# Tuning an antibody against ribosomal protein mL49

The target is large ribosomal subunit protein mL49 from Agaricomycetes: MRPRGLLKNARALTTSSVAASSSAPLQLAYDVPRNSNGSLPVYTDIRNGGTRHLTLIRNVEGNATRLADDIQQTLFPADSSEAARLKIRVHQNRHLILSGGRWKHSVVEWLSTKGF

The starting antibody Fv, with VH and VL each numbered sequentially, is: VH: QVQLVQSGAEVKKPGSSVKVSCKASGGTASSFIVSWVRQAPGQGLEWMGWIARSDGATNYAQKFQGRVIITADESSNTAYMELNSLKSEDTAVYYCAKMEPLKSSGSETSYTYVLGIWGQGTMVTVSS VL: DIVLTQTPLSLPVSLGDQASISCRSSQSLLDSDGNTDLHWYLQKPGQSPKLLIYKVSNRFSGVPDRFSGSGSGTDFTLKISRVEAEDLGVYFCSQSDHDARTTFGAGTKLELK

Predicted complex (target, then binder):
Amino acid sequence: MRPRGLLKNARALTTSSVAASSSAPLQLAYDVPRNSNGSLPVYTDIRNGGTRHLTLIRNVEGNATRLADDIQQTLFPADSSEAARLKIRVHQNRHLILSGGRWKHSVVEWLSTKGF
Amino acid sequence: QVQLVQSGAEVKKPGSSVKVSCKASGGTASSFIVSWVRQAPGQGLEWMGWIARSDGATNYAQKFQGRVIITADESSNTAYMELNSLKSEDTAVYYCAKMEPLKSSGSETSYTYVLGIWGQGTMVTVSS
Amino acid sequence: DIVLTQTPLSLPVSLGDQASISCRSSQSLLDSDGNTDLHWYLQKPGQSPKLLIYKVSNRFSGVPDRFSGSGSGTDFTLKISRVEAEDLGVYFCSQSDHDARTTFGAGTKLELK
Repeated sequence: MRPRGLLKNARALTTSSVAASSSAPLQLAYDVPRNSNGSLPVYTDIRNGGTRHLTLIRNVEGNATRLADDIQQTLFPADSSEAARLKIRVHQNRHLILSGGRWKHSVVEWLSTKGF
Repeated sequence: QVQLVQSGAEVKKPGSSVKVSCKASGGTASSFIVSWVRQAPGQGLEWMGWIARSDGATNYAQKFQGRVIITADESSNTAYMELNSLKSEDTAVYYCAKMEPLKSSGSETSYTYVLGIWGQGTMVTVSS
Repeated sequence: DIVLTQTPLSLPVSLGDQASISCRSSQSLLDSDGNTDLHWYLQKPGQSPKLLIYKVSNRFSGVPDRFSGSGSGTDFTLKISRVEAEDLGVYFCSQSDHDARTTFGAGTKLELK
């Protein structure tokens, strides 16, 4: 069974060894550790009386800007209406704030395909 | 190095329609989201709407809702803007502009879309 | 819904002058996600508009450092420290919302005295 989170490294990862993280070519520059309940740390924050939705990715380890770059480039097809609306801001190199739509499901699926 | 090349000038009668094309050339345009913006003689810029190629989704300015149809060819880098029921006040230069994602590096990194690449404009004259 | 009001509408200058152009929005452009999507374009005579400044203060590639943008909330400013002949034309501010819908200010014409 594949552990949730970074372990393995995913065919796309270097030998993301069970041991320590590394800069080997198969490892990502970031990690998205699961929360204490074992879930991906992706939350919806609803603002403006229900008309604005933020999707938060919290507690990113490593290079949060690289995570944002990858999401900006690959979450949706670059010629899609979702891409046109997607906005991302990196907060404190630890949190991503996504707006422009209801992105939680897409983000969770995307993180899952990366092996988190 | 992507360039947007628009179709040539048109002279139209009131009540007719016009369809302007906008083709991206000079490379592979993986991001193909196109806005249309017009400018009446001596006036400012007026955003009309955008289209995203892959899903055909559009977003129109309220002023043009019901009169404008923006389309894109799914297999190519060409977008079209059709404006129906033309009136003399529709006389303008019509621009296409490709929406470009840009990263900013202020105090915190963020991403936005801008109108980064513009076509040369197409003059549409509506007169009787 | 958002109206952008530019002042002045016409700004006569001599080459070498400083120039300052104001853009005021009818409501705050500071979004709940912390973004402010206020941009500046220059349209030179006979040309298409070109991007100068994005997200208030970020110069687009190739834009000289004599151009600077500032502001927050509802009040924004574009400054040119020393006007050159190639800077003449019409300056537009713009904003985009969560649906990527765009509005423009009416423009400020920078022209020689």

All structures and binding effects described here are computed predictions, not measurements.

## Step 1

Q: What does VH Ser54Asp + VL Asp99Leu do?

A: VH Ser54 lies against target Asp79 and hydrogen-bonds to its backbone, while VL Asp99 forms a salt bridge with target Arg85. The pair is expected to reduce affinity sharply, and the parent stays. The variant has no reliable modelled pose. Placing one acid beside another could be costly, as could removing an arginine's charge partner, but the two effects cannot be separated.

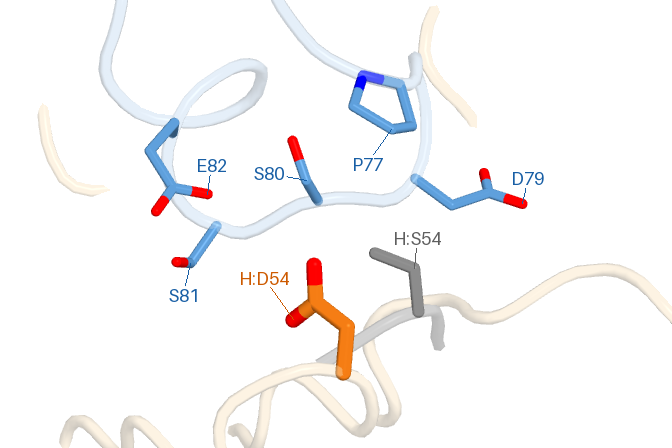
VH Ser54Asp near target Asp79, Ser80 and Ser81, with the old side chain gray, the new one orange and target residues blue. These views use one predicted model apiece and draw its polar contacts as dashes; the text goes by what most predictions agree on, which may be fewer bonds.

## Step 2

Q: How does VL Asp33Asn fare?

A: Asp33, in CDR-L1, touches and hydrogen-bonds to target Ser99, and its backbone bonds to target Arg89. The mutation badly underperforms in silico and is dropped. Asparagine keeps both bonds and adds packing on target Leu54 and Ile97, but VL Asp31 loses its salt bridge to target Arg52. This basic face of the target probably favors a negative charge over a neutral lookalike.

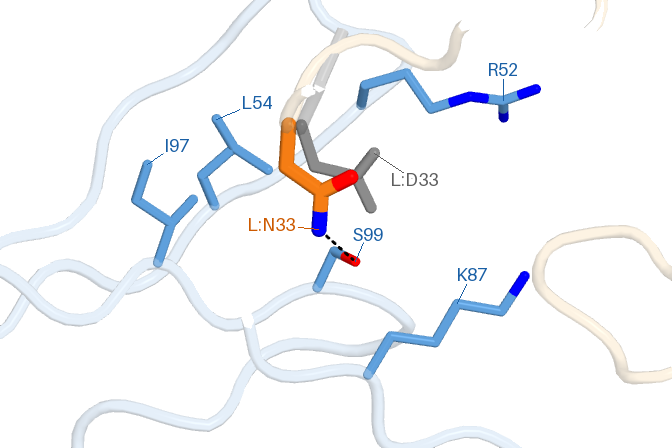
VL Asp33Asn among target Arg52, Leu54, Lys87, Ile97 and Ser99.

## Step 3

Q: What happens with VH Thr109Val?

A: Thr109, in CDR-H3, rests on target Val90 and pairs with it backbone to backbone. The swap is predicted to be helpful, and it enters the parent. Valine preserves those contacts and also packs on target Thr65. Trading a hydroxyl for a methyl keeps the branched, strand-friendly shape while likely making a better match for a nonpolar patch.

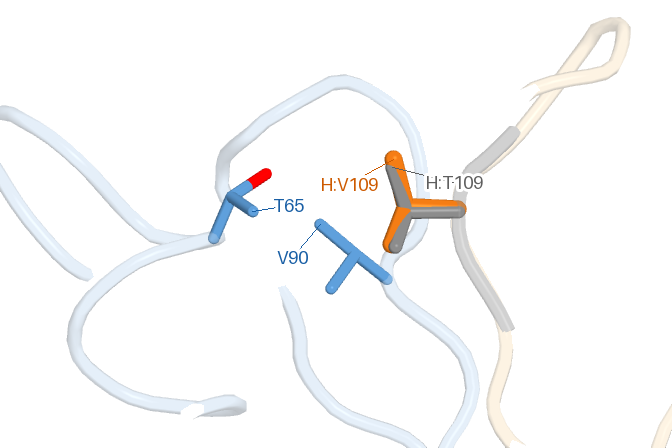
VH Thr109Val beside target Thr65 and Val90.

## Step 4

Q: Does VH Ser30Asn make a difference?

A: Ser30, in CDR-H1, only grazes target Ala78 and Asp79. Predicted binding is essentially unchanged, so the parent keeps serine. Asparagine makes the same faint contacts, which suggests that the position is too peripheral for this swap to matter.

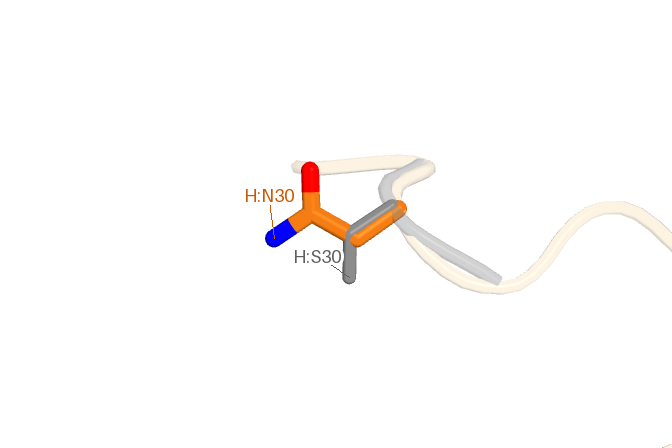
VH Ser30Asn, with no target residue close enough to draw.

## Step 5

Q: What about VH Ala57Gly?

A: Ala57, in CDR-H2, brushes target Ser81. The mutation is predicted to be harmless but brings no clear gain, and it is not kept. Glycine remains just as marginal, so the methyl group seems dispensable. Nearby, VH Ser54 gains a hydrogen bond to target Asp79 and VH Asp55 touches target Ser80, without evident benefit.

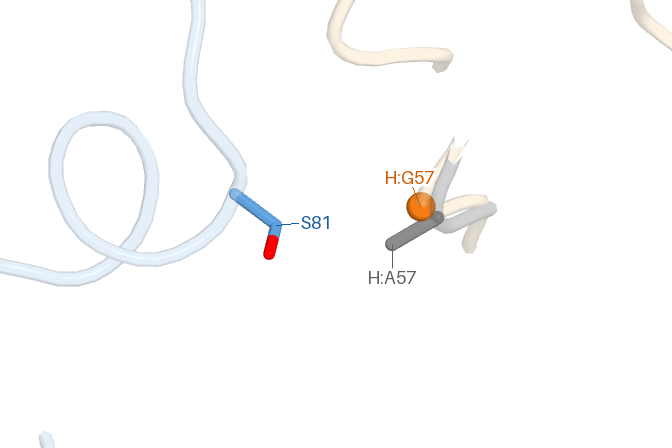
VH Ala57Gly next to target Ser81.

## Step 6

Q: What comes of VH Tyr113Pro + VL Asn35Phe?

A: VH Tyr113 sits on target Ala83 and Ala84 and hydrogen-bonds to the backbone of the former. VL Asn35 has only glancing contact with target Lys87, Arg89 and Ser99. The pair outperforms the parent in silico, and both mutations are carried forward.

VL Phe35 packs along target Lys87, Ile88 and Arg89, while VH Pro113 retains contact with Ala84. VH Met99, Glu108 and Thr112 gain packing too, although VH Glu108 and Tyr111 each give up a hydrogen bond to the target backbone. The ring may suit the long hydrocarbon stems of lysine and arginine, and proline may stiffen CDR-H3, but neither mutation can be credited alone.

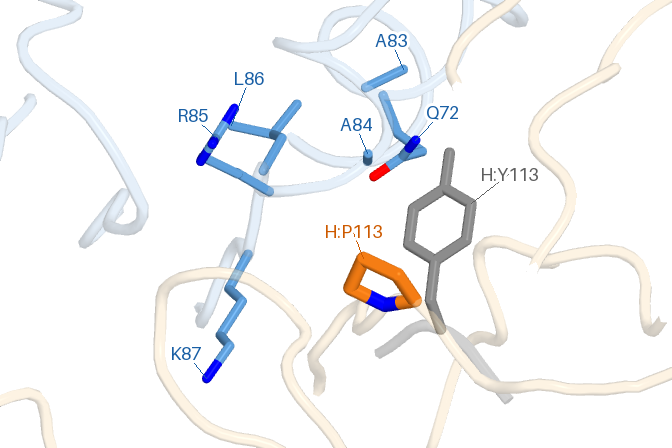
VH Tyr113Pro near target Ala83, Ala84, Leu86 and Lys87.

## Step 7

Q: How does VH Ser110Phe compare with the parent?

A: Ser110, in CDR-H3, leans on target Arg89. The mutation is expected to reduce affinity and is discarded. Phenylalanine touches the same arginine and nothing new, while VH Glu108 loses its packing on target Val90 and VH Thr112 its packing on target Lys87. The added bulk probably disturbs the loop's fit along this strand.

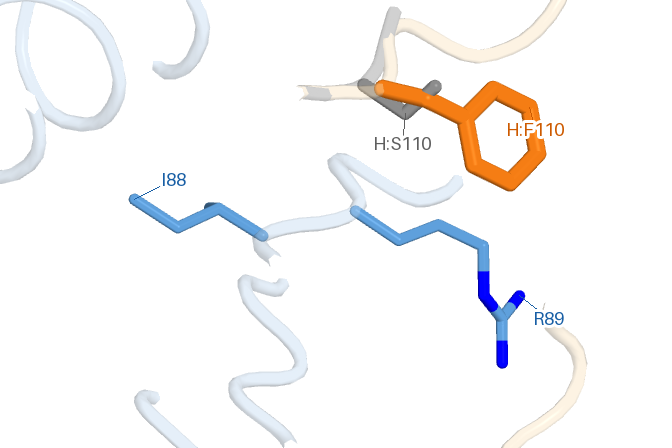
VH Ser110Phe beside target Ile88 and Arg89.

## Step 8

Q: What is the effect of VH Asp55Thr?

A: Asp55, in CDR-H2, hydrogen-bonds to both the backbone and side chain of target Ser81, although it sits near the like-charged target Glu82. Threonine is predicted to be very harmful, so aspartate stays. The new residue makes no lasting target contact, and VH Ile33 and Trp50 lose their packing on target Ala83 and Arg85, respectively. Ser81 begins a helix, where exposed backbone NH groups welcome a carboxylate, and that anchor likely outweighs any repulsion.

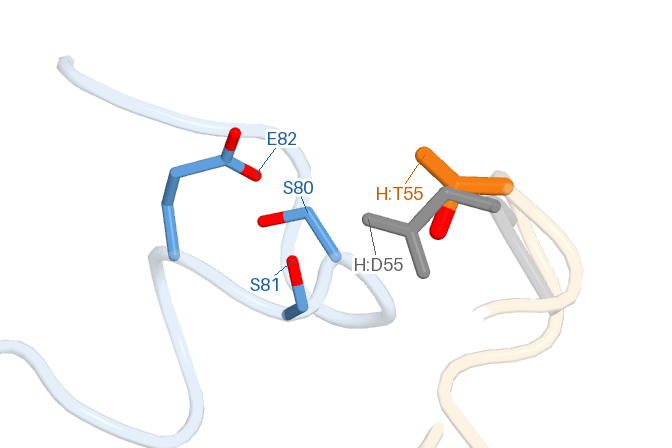
VH Asp55Thr near target Ser80, Ser81 and Glu82.

## Step 9

Q: Where does VH Ser30Gly + Ile33Phe lead?

A: Ser30 is at the fringe, by target Ala78 and Asp79, whereas Ile33 nestles against target Asp79, Ala83 and Ala84. This variant falls far behind in silico, and the parent stands. Gly30 just skims Asp79, Phe33 packs only on Ala84, and VH Trp50 loses contact with target Ala84 and Arg85. A ring too large for isoleucine's niche is a plausible cause, though glycine's flexibility may contribute.

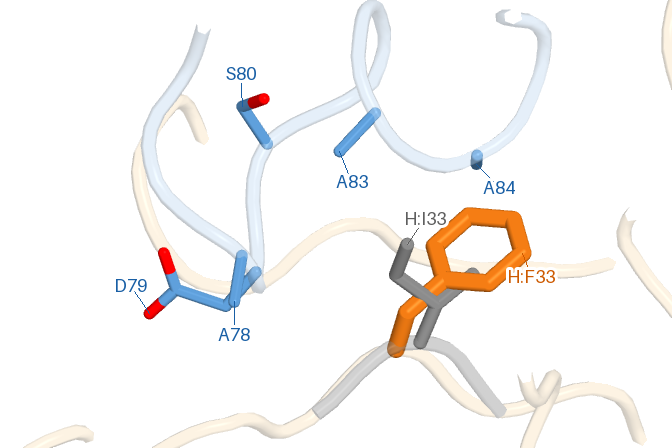
VH Ile33Phe by target Asp79, Ala83 and Ala84.

## Step 10

Q: What does VH Ser30Leu + Pro101Tyr bring?

A: Ser30 makes its faint contacts with target Ala78 and Asp79, and Pro101, in CDR-H3, rests on target Gln72. A large drop in affinity is predicted, and neither mutation is kept. Leu30 stays peripheral. Tyr101 holds on to Gln72, packs on target Ala83 and hydrogen-bonds to the backbone of Ala83 and Ala84. However, VH Ile33 and Pro113 each lose contact with one of those alanines. Tyrosine may be displacing well-seated neighbors, though it is not tested alone.

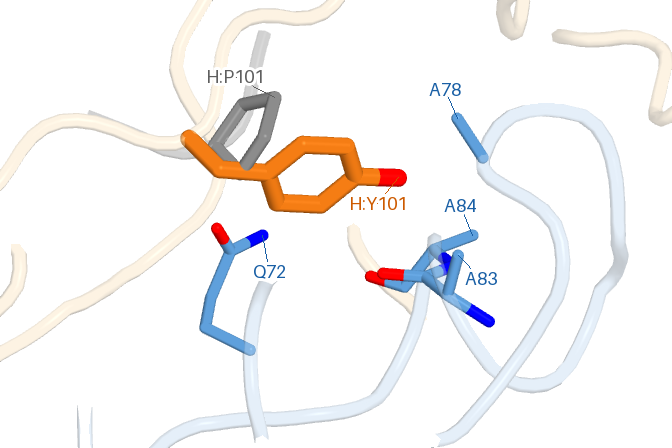
VH Pro101Tyr among target Gln72, Ala78, Ala83 and Ala84.

## Step 11

Q: And VH Ser30His on its own?

A: The parent's serine is still only just within reach of target Ala78 and Asp79. The variant performs about equally in silico and is not adopted. Histidine, like asparagine, merely grazes the same two residues. That tolerance points toward the partner mutations as the problem in steps 9 and 10, without clearing glycine or leucine.

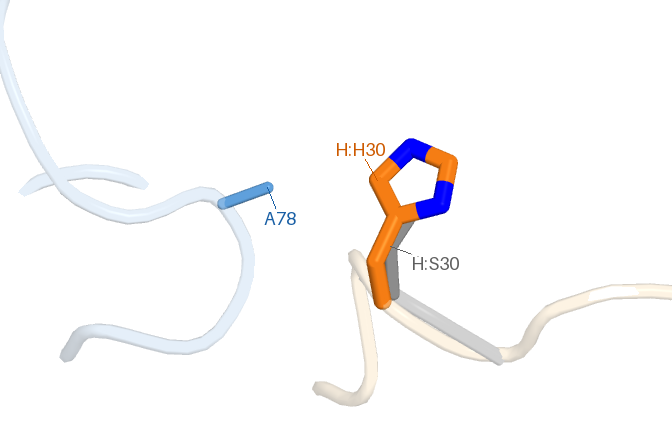
VH Ser30His near target Ala78.

## Step 12

Q: How does the interface respond to VH Tyr111Asp?

A: Tyr111, in CDR-H3, packs on target Asp69 and Gln72, hydrogen-bonds to Asp69, and pairs backbones with target Ile88. The mutation is expected to reduce affinity severely, so the parent is retained. No dependable pose emerges, leaving the contacts unknown. Aspartate removes the ring and would bring a negative charge toward Asp69, both plausible penalties.

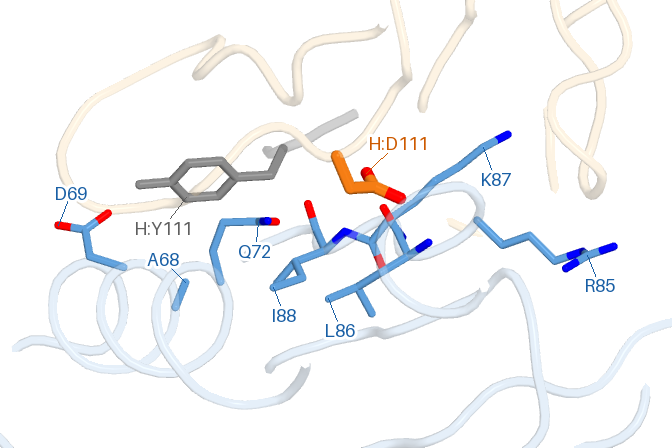
VH Tyr111Asp, laid onto the parent's pose, near target Asp69, Gln72 and Ile88.

## Step 13

Q: What follows from VH Arg53Ser + Tyr111Leu?

A: Arg53, in CDR-H2, holds target Asp79 through packing, a salt bridge and a backbone hydrogen bond. Tyr111 links target Asp69, Gln72 and Ile88. The combination underperforms in silico and is set aside. Ser53 still hydrogen-bonds to Asp79 but cannot form the salt bridge. Leu111 packs on target Ala68 and Gln72 and keeps the backbone pairing, but loses Asp69. Each mutation weakens a link to a target acid, so either could be responsible.

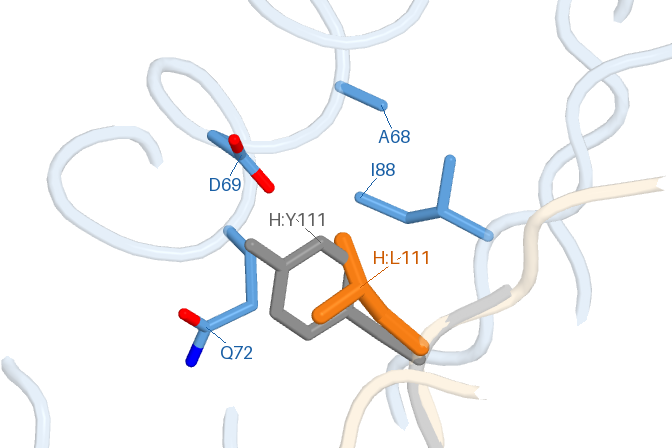
VH Tyr111Leu beside target Ala68, Asp69, Gln72 and Ile88.

## Step 14

Q: How does VH Tyr111Val do by itself?

A: Tyrosine here spans from the target strand at Ile88 to the helix bearing Asp69 and Gln72. Valine is predicted to be harmful, though less so than aspartate, and tyrosine remains. Val111 keeps Gln72 and the backbone pairing but misses Asp69, and VH Glu108, VH Pro113 and VL Asp33 each lose a contact. Taken together, the three replacements suggest that this site favors tyrosine's reach and its hydroxyl.

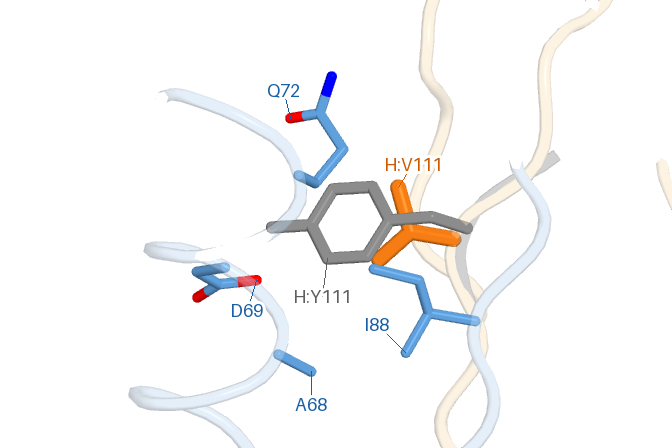
VH Tyr111Val near target Ala68, Asp69, Gln72 and Ile88.

## Step 15

Q: What does VH Gly116Ala change?

A: Gly116, near the end of CDR-H3, has no consistent contact with the target. The mutation is expected to enhance affinity and joins the parent. Alanine makes no steady contact either, so the contacts do not explain the gain. One possibility is that it restricts the backbone and steadies the loop.

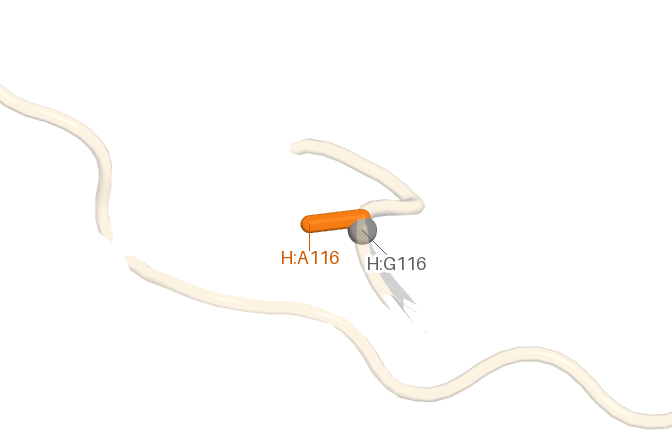
VH Gly116Ala, with no target residue near enough to show.

## Step 16

Q: What is the result of VH Trp50Tyr + Glu108Leu?

A: Trp50 covers target Ser81, Ala84 and Arg85. Glu108 lies along target Arg89, Val90 and His91, with a salt bridge to the arginine and a hydrogen bond to the histidine. The pair underperforms by a wide margin in silico, leaving the parent in place. Tyr50 touches only Ala84, Leu108 has no stable target contact, and VL Asp99 loses its salt bridge to Arg85. Both the smaller ring and the missing charge probably cost something, in unknown shares.

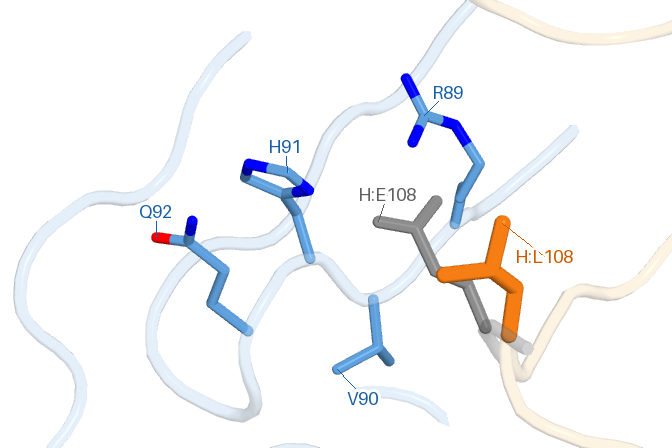
VH Glu108Leu near target Arg89, Val90, His91 and Gln92.

## The best design and what mL49 wants

The best design carries VH Thr109Val + Tyr113Pro + Gly116Ala and VL Asn35Phe. It far outperforms the start in silico, and its interface is modelled with confidence.

Its sequence is: VH: QVQLVQSGAEVKKPGSSVKVSCKASGGTASSFIVSWVRQAPGQGLEWMGWIARSDGATNYAQKFQGRVIITADESSNTAYMELNSLKSEDTAVYYCAKMEPLKSSGSEVSYTPVLAIWGQGTMVTVSS VL: DIVLTQTPLSLPVSLGDQASISCRSSQSLLDSDGFTDLHWYLQKPGQSPKLLIYKVSNRFSGVPDRFSGSGSGTDFTLKISRVEAEDLGVYFCSQSDHDARTTFGAGTKLELK

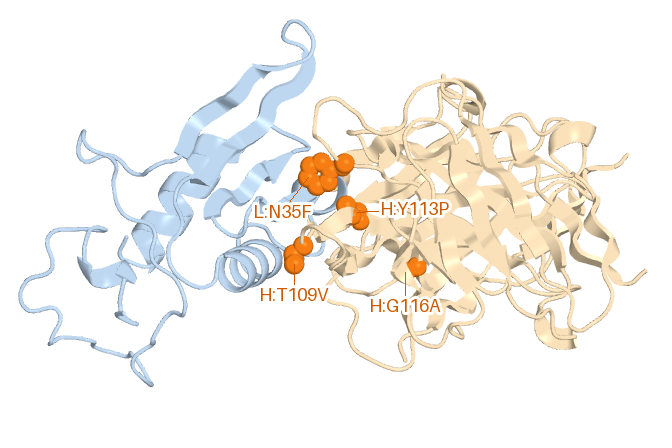
The whole final complex, with the target pale blue, the binder pale orange and side chains that differ from the start as orange spheres.

The predictions favor a CDR-H3 that runs along the target strand from Lys87 to His91. That means a nonpolar valine at VH 109, a small residue at VH 110 and tyrosine at VH 111 reaching target Asp69. They also favor VH Pro113 together with VL Phe35, and alanine at VH 116, away from the target.

Around target Asp79 to Arg85, the preferred designs keep VH Asp55 as a hydrogen-bond anchor. They also keep VH Ile33 and Trp50 for packing and VH Arg53 and Ser54 on Asp79, although these four are tested only in pairs. VH 30 tolerates asparagine or histidine, and VH 57 tolerates glycine.

Charge appears to matter throughout. VL Asp31, Asp37 and Asp99 and VH Glu108 meet target Arg52, Lys87, Arg85 and Arg89, respectively, while VH Lys103 meets target Asp69. VL 33 is favored as an acid too.

The predictions argue against removing the binder's interface acids, adding acids beside target Asp69 or Asp79, and forcing rings into VH 110 or, less certainly, VH 33 and 101. Extra contacts at one position seem to be worth little when its neighbors lose theirs.